Mutating a minibinder against a nuclear transport factor 2 family protein

The surface covered by this binder was a patch of loops and neighbouring strands on a nuclear transport factor 2 family protein from Paracoccus. The binder was a helical miniprotein of 90 residues. All structures were predicted, and each mutation's effect was inferred from a computed interface score rather than measured.

Target sequence: MQIFLKDSHAYPGCRADLPGDPPAAGTDVVLSFADGIEAPGRLSPTAEGLRLVIASYRTAAGTPIAPKAWLLRRDDAGWKIAARLPDPA

Starting binder: SSLLEELRALGFSEEIASNILALLAAIALMPGDPEEQQRIQLDYLRYFREHPEKAAGFRERYSGAVREVASDPELVARLRETLEIFRREQ

Modelled complex:
């Protein structure tokens, strides 16, 4: 499953394109940023929306980014990152 | 001098400097660890030194971030520190 972010960084407010229906169970994903960088991740259902874990990756500038967790929520325009969640273990 | 003037003094054209400033401002406003933000900012500065053409589209996308950072003296000071670190590396 591939998820597309509408920017080159993850942050609250960043739009995301999810193909099809959200998964009913935790699912491994490939996250594509708008600049073409890819990162491994995991998408899991929660009571409030979807938990997206983005594993470690490097930016286009080569900076290593530590793993982070984000809340995805759906609104009228589609999915977006709604909040940062506690860092994954 | 302004952060834009400091970027131009580092050898970036006005167009490229304004795009770099906008991206650095956007990063400064992201929630998270200020030390990670500074590493990201420094690596982008190094990247745009080698690939100035990649500093495009950020001025329009992040114009609000530039205004917000400009009104916060602590954020201006952090960006100035980042530029000083980069200057010393040159």
């Amino acid at each position: 499953m591939q998820i597309f972010l509408k920017d080159s960084h993850a942050y609250p407010g960043c739009r995301a394109d999810l193909p099809g229906d959200p998964p009913a169970a935790g699912t491994d994903v490939v996250l594509s940023f708008a600049d073409g960088i890819e990162a491994p991740g995991r998408l899991s259902p929660t009571a409030e929306g979807l938990r997206l874990v983005i594993a470690s990756y490097r930016t286009a500038a080569g900076t290593p980014i530590a793993p982070k967790a984000w809340l995805l929520r759906r609104d009228d325009a589609g999915w977006k990152i709604a909040a940062r969640l506690p860092d994954p273990a | 001098s302004s952060l834009l003037e400091e970027l131009r003094a580092l050898g970036f054209s006005e167009e490229i400097a304004s795009n770099i400033l906008a991206l650095l401002a956007a990063i400064a406003l992201m929630p998270g660890d200020p030390e990670e933000q500074q590493r990201i900012q420094l690596d982008y500065l190094r990247y745009f030194r080698e690939h100035p053409e990649k500093a495009a589209g950020f001025r329009e996308r992040y114009s609000g971030a530039v205004r917000e950072v400009a009104s916060d003296p602590e954020l201006v000071a952090r960006l100035r520190e980042t530029l000083e670190i980069f200057r010393r590396e040159q």

At the start, the binder's third helix presented Glu36, Ile40, Asp43, Tyr44 and Tyr47 to the target. Binder Met30 and Pro31 lay against the target loop containing His9, Tyr11 and Pro12, while binder Arg61 and Tyr62 reached target Asp7. Each trial mutated one binder residue in the working design, meaning the best sequence up to that point.

In trial 1, Arg39 to Asn gave a far poorer predicted binder. The arginine, in helix 3, had only grazed target Thr63, yet the mutant could not be placed on the target with confidence. So light a contact does not explain the loss, although asparagine's low helix propensity or the change in charge may have contributed.

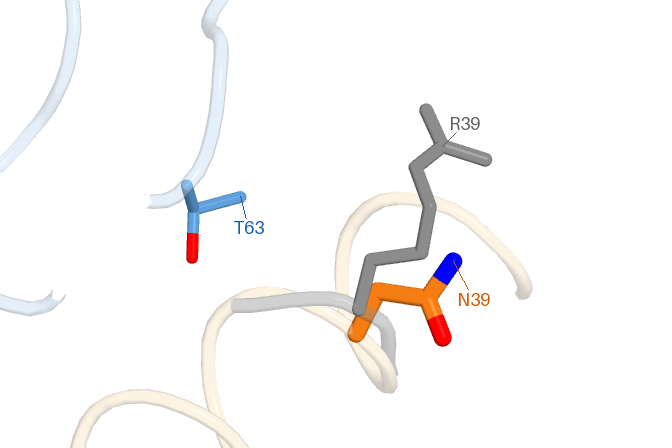
Arg39 to Asn near target Thr63, with the old side chain in gray, the new one in orange and the target's residues in blue. Here and below, any dashes link polar atoms that lie close in one sampled model; the text goes by what most predictions agree on, which may be fewer bonds.

Trial 2, Arg61 to Tyr, was far inferior by the score. This loop arginine had formed a salt bridge with target Asp7, and no reliable binding arrangement emerged without it. Tyrosine lacks the positive charge, which probably mattered beside an acidic residue.

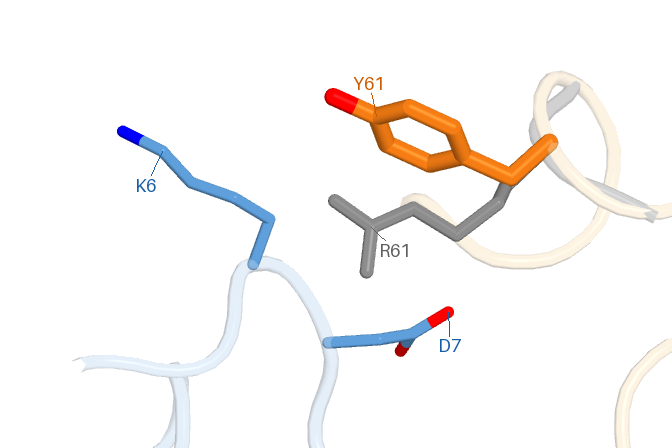
Arg61 to Tyr near target Lys6 and Asp7, with the variant laid onto the earlier design's pose.

Ser63 to Glu, in trial 3, left predicted binding about the same. Neither side chain made steady contact with the target from this helix 4 position, so the new charge apparently had little to act on. Serine stayed.

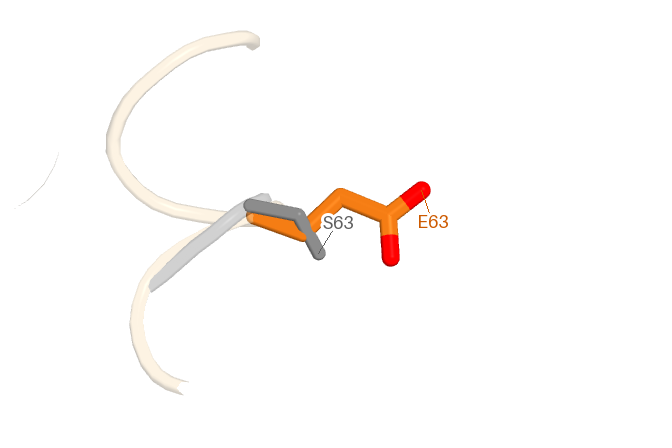
Ser63 to Glu, with the old binder laid onto the new pose and no target residue close enough to draw.

In trial 4, Ile40 to Glu was predicted to weaken binding. The isoleucine had rested against target strand residues Thr63 and Ile65, and the mutant's placement was uncertain. A carboxylate is costly to strip of water, which would make it a poor fit for this largely nonpolar contact.

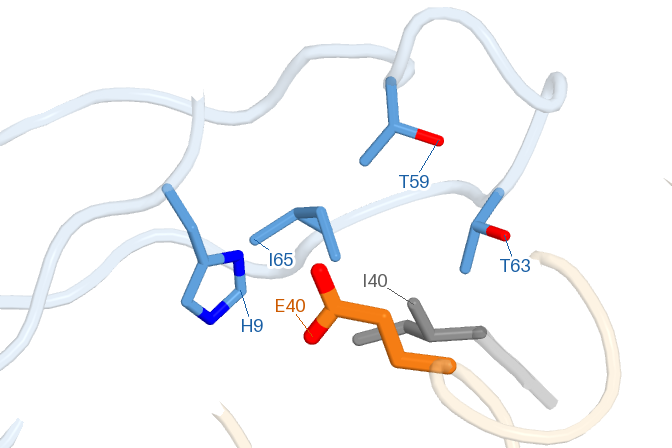
Ile40 to Glu among target His9, Thr59, Thr63 and Ile65.

Trial 5 changed Ile40 to Leu, and the result was far inferior by the score. Again there was no dependable model of the complex. Leucine matches isoleucine in size and is also hydrophobic, but it branches farther from the backbone. Together, the two mutations suggested that the contact with target Thr63 and Ile65 depended on shape as well as hydrophobicity.

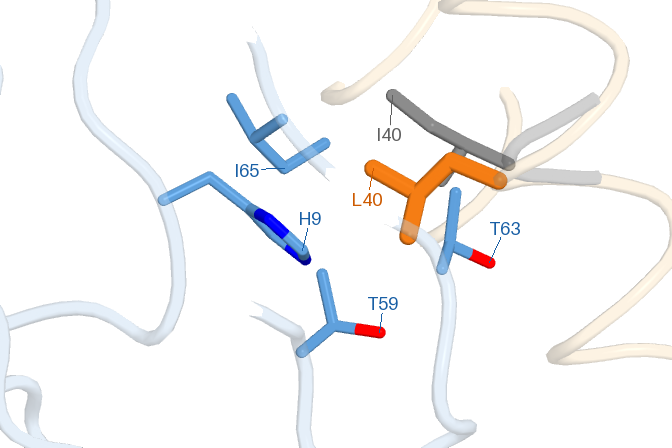
Ile40 to Leu among target His9, Thr59, Thr63 and Ile65.

Tyr44 to Phe made a much poorer predicted binder in trial 6. The tyrosine had touched target His9 and Ala61 and formed a hydrogen bond with the histidine. Removing just its hydroxyl left the binder without a trustworthy placement, pointing to a role for the ring's polar tip.

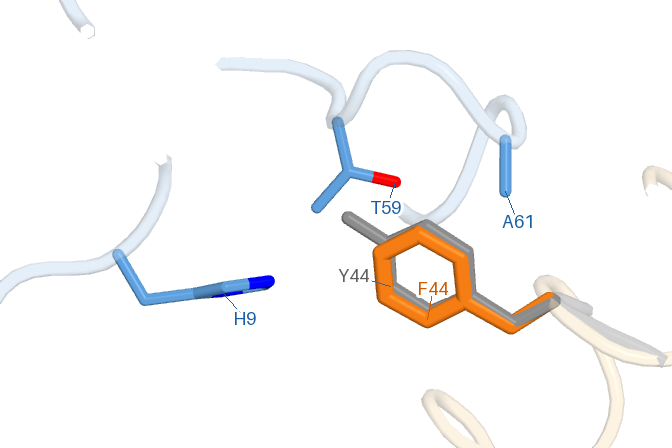
Tyr44 to Phe near target His9, Thr59 and Ala61, with the variant laid onto the earlier design's pose.

In trial 7, Leu23 to Phe was predicted to strengthen binding. The leucine, in helix 2, had no steady target contact, whereas the larger ring just reached target Ser8 and His9. Elsewhere, binder Tyr44 lost its hydrogen bond and packing with His9 and met target Thr59, while binder Arg61 gained a hydrogen bond to the backbone of target Lys6. The benefit may have come from this resettling as much as from the ring's light touch. Phe23 entered the working design.

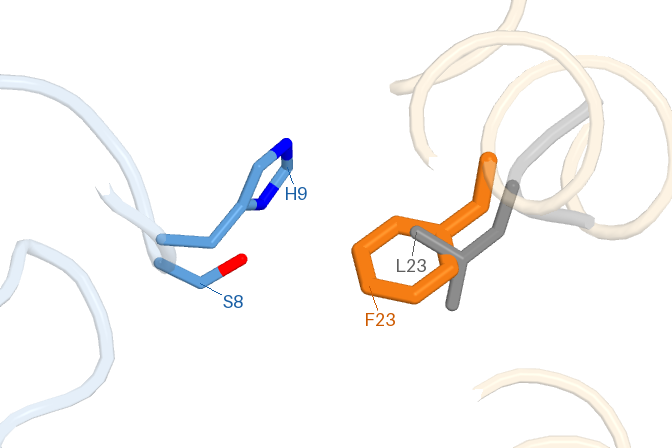
Leu23 to Phe beside target Ser8 and His9.

Trial 8, Phe58 to Tyr, was inferior by the score to the new working design. This loop position made no lasting contact with the target as either residue, so the contacts offered no explanation. The mutation was set aside.

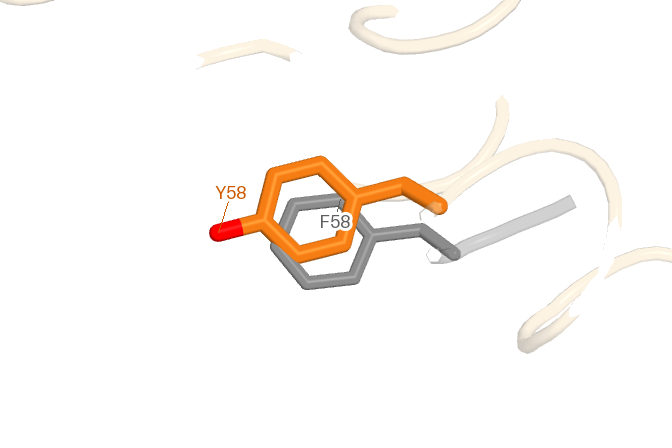
Phe58 to Tyr, with no target residue close enough to draw.

Asp33 to Glu yielded a poorer predicted binder in trial 9. The loop aspartate had no steady partner on the target, and the longer glutamate formed a salt bridge with target Arg84. That contact does not account for the decline, but exposed salt bridges often contribute little because water competes for both charges.

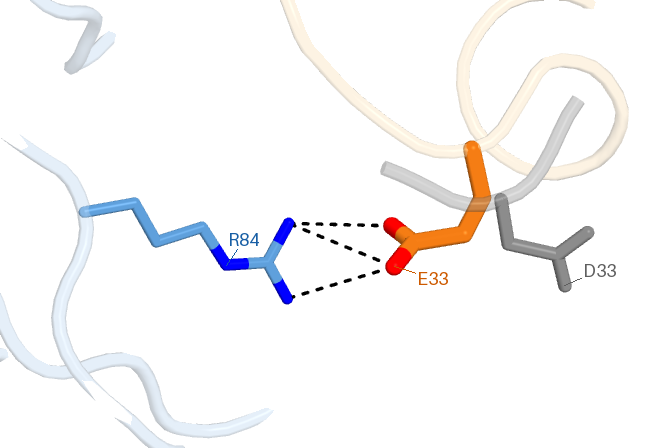
Asp33 to Glu beside target Arg84.

In trial 10, Tyr62 to Phe was predicted to weaken binding greatly. From helix 4, the tyrosine had hydrogen bonded to target Asp7. Phenylalanine cannot donate that bond, and the modelled complex became unreliable. As with the mutation of binder Arg61, a likely cause was depriving Asp7 of a polar partner.

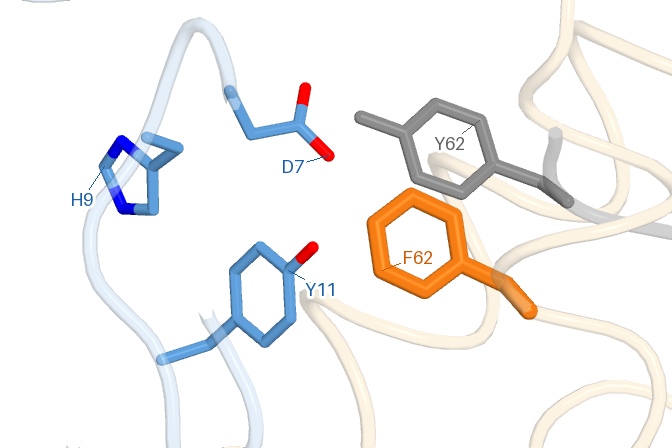
Tyr62 to Phe near target Asp7, His9 and Tyr11.

Trial 11, Leu75 to Ala, was roughly neutral by the score. The position lay in helix 5, where neither residue engaged the target consistently, and the working design kept its leucine.

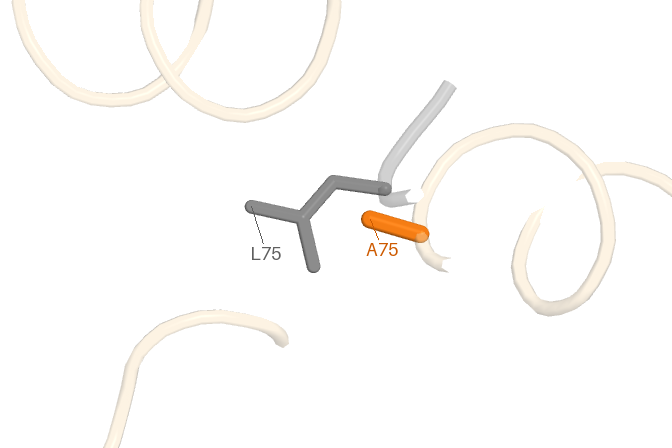
Leu75 to Ala, with no target residue near enough to be shown.

Ile27 to Pro produced a better predicted binder in trial 12. Both residues sat against target His9 from helix 2, while binder Met30 lost its contact with His9 and binder Tyr47 lost its contact with target Ala60. Those changes do not explain the gain. Proline usually disrupts helices, but here its constrained backbone may have favored a useful local shape. Pro27 was carried forward with Phe23.

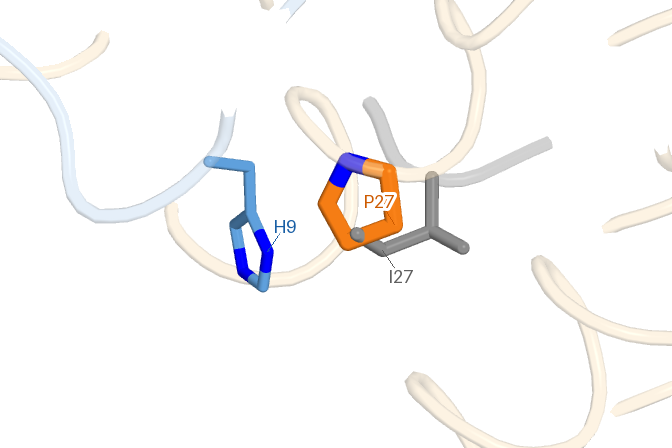
Ile27 to Pro beside target His9.

In trial 13, Glu36 to Ala was far inferior by the score. The glutamate had leaned on target Ile65, hydrogen bonded to the backbone of Ala66 and formed a salt bridge with Lys68. With alanine, the binder had no convincing position on the target, presumably because a methyl group offers neither the reach nor the charge.

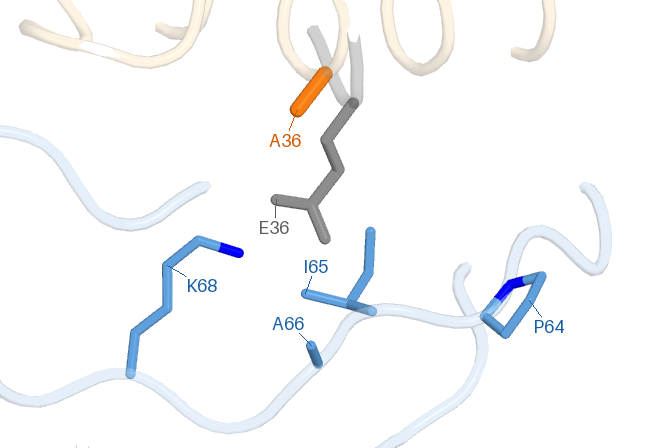
Glu36 to Ala near target Pro64, Ile65, Ala66 and Lys68.

Trial 14, Asp43 to Ser, was predicted to weaken binding sharply. The aspartate had lain against target Thr63 and hydrogen bonded to it, and the mutant complex could not be modelled reliably. Serine can also form hydrogen bonds, but it may have been too short, or too weak an acceptor, to replace the carboxylate.

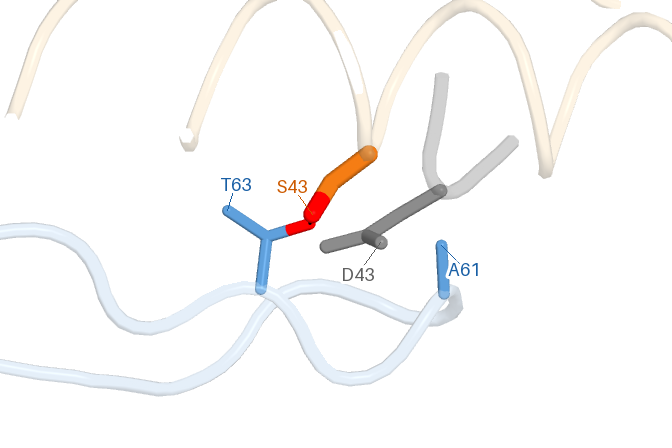
Asp43 to Ser near target Ala61 and Thr63.

Trial 15 repeated Tyr44 to Phe, now alongside Phe23 and Pro27, and again gave a far poorer predicted binder. Phenylalanine kept the contacts with target Thr59 and Ala61 but lost the one with His9. The tyrosine had shown no hydrogen bond to His9 in this working design, so that bond alone could not explain both trials. More plausibly, the hydroxyl helped the side chain reach and fit against the histidine.

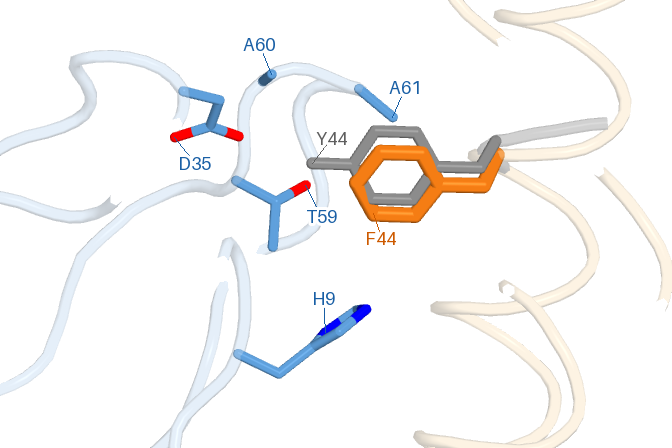
Tyr44 to Phe among target His9, Asp35, Thr59, Ala60 and Ala61.

Trial 16 repeated Phe58 to Tyr, and this time the mutant was superior by the score. Where phenylalanine had no steady contact, tyrosine hydrogen bonded to target Asp7 and Ser8, including the Ser8 backbone, and nestled against Ala34 and Asp35. A hydroxyl that both donates and accepts suits such a polar site. Binder Phe23 gained contact with target Asp35, and binder Met30 and Ile40 with target His9. Meanwhile, Ile40 left target Thr63, and binder Glu36 lost its bond to the backbone of target Ala66.

Tyr58 was kept. The only sequence difference from the trial 8 mutant was Pro27, which suggested that the proline allowed an arrangement in which the tyrosine could reach its partners.

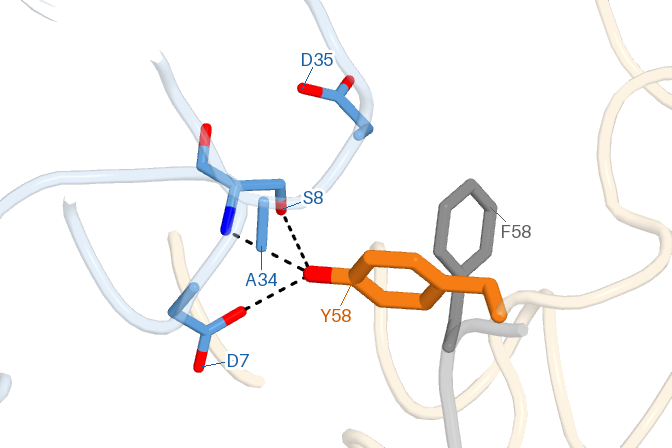
Phe58 to Tyr near target Asp7, Ser8, Ala34 and Asp35, with the old binder laid onto the new pose.

The best design overall combined Leu23 to Phe, Ile27 to Pro and Phe58 to Tyr. It was a far better predicted binder than the starting sequence, and its interface was modelled with confidence.

Final binder: SSLLEELRALGFSEEIASNILAFLAAPALMPGDPEEQQRIQLDYLRYFREHPEKAAGYRERYSGAVREVASDPELVARLRETLEIFRREQ

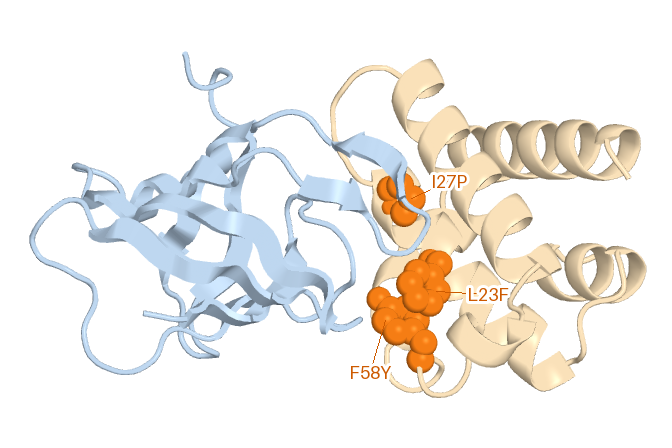
The whole final complex, with the target in pale blue, the binder in pale orange and the side chains that differ from the start as orange spheres.

Against this target, the predictions favored keeping the binder's helix 3 face intact. That meant an acidic Glu36 for target Lys68, a beta-branched, hydrophobic Ile40 against target His9 and Ile65, a hydrogen-bonding Asp43 for target Thr63, and Tyr44 with its hydroxyl at target His9. Binder Tyr47 covered target Ala60 and Ala61, while binder Ala26, Leu29, Met30 and Pro31 extended the interface across target His9, Tyr11, Pro12, Trp70 and Arg84, although none of these binder positions was tested.

Around the target loop from Asp7 to His9, the predictions favored an aromatic ring at binder position 23, proline at 27 and, with that proline present, tyrosine at 58. They also favored retaining binder Arg39, Arg61 and Tyr62 when these were tested, though in the final model Arg61 bonded to the backbone of target Ala34 and the other two were not among the steady contacts. They disfavored removing hydroxyls from interface tyrosines, shortening the acidic side chains of helix 3, lengthening binder Asp33, and changing either the charge or the branching at position 40.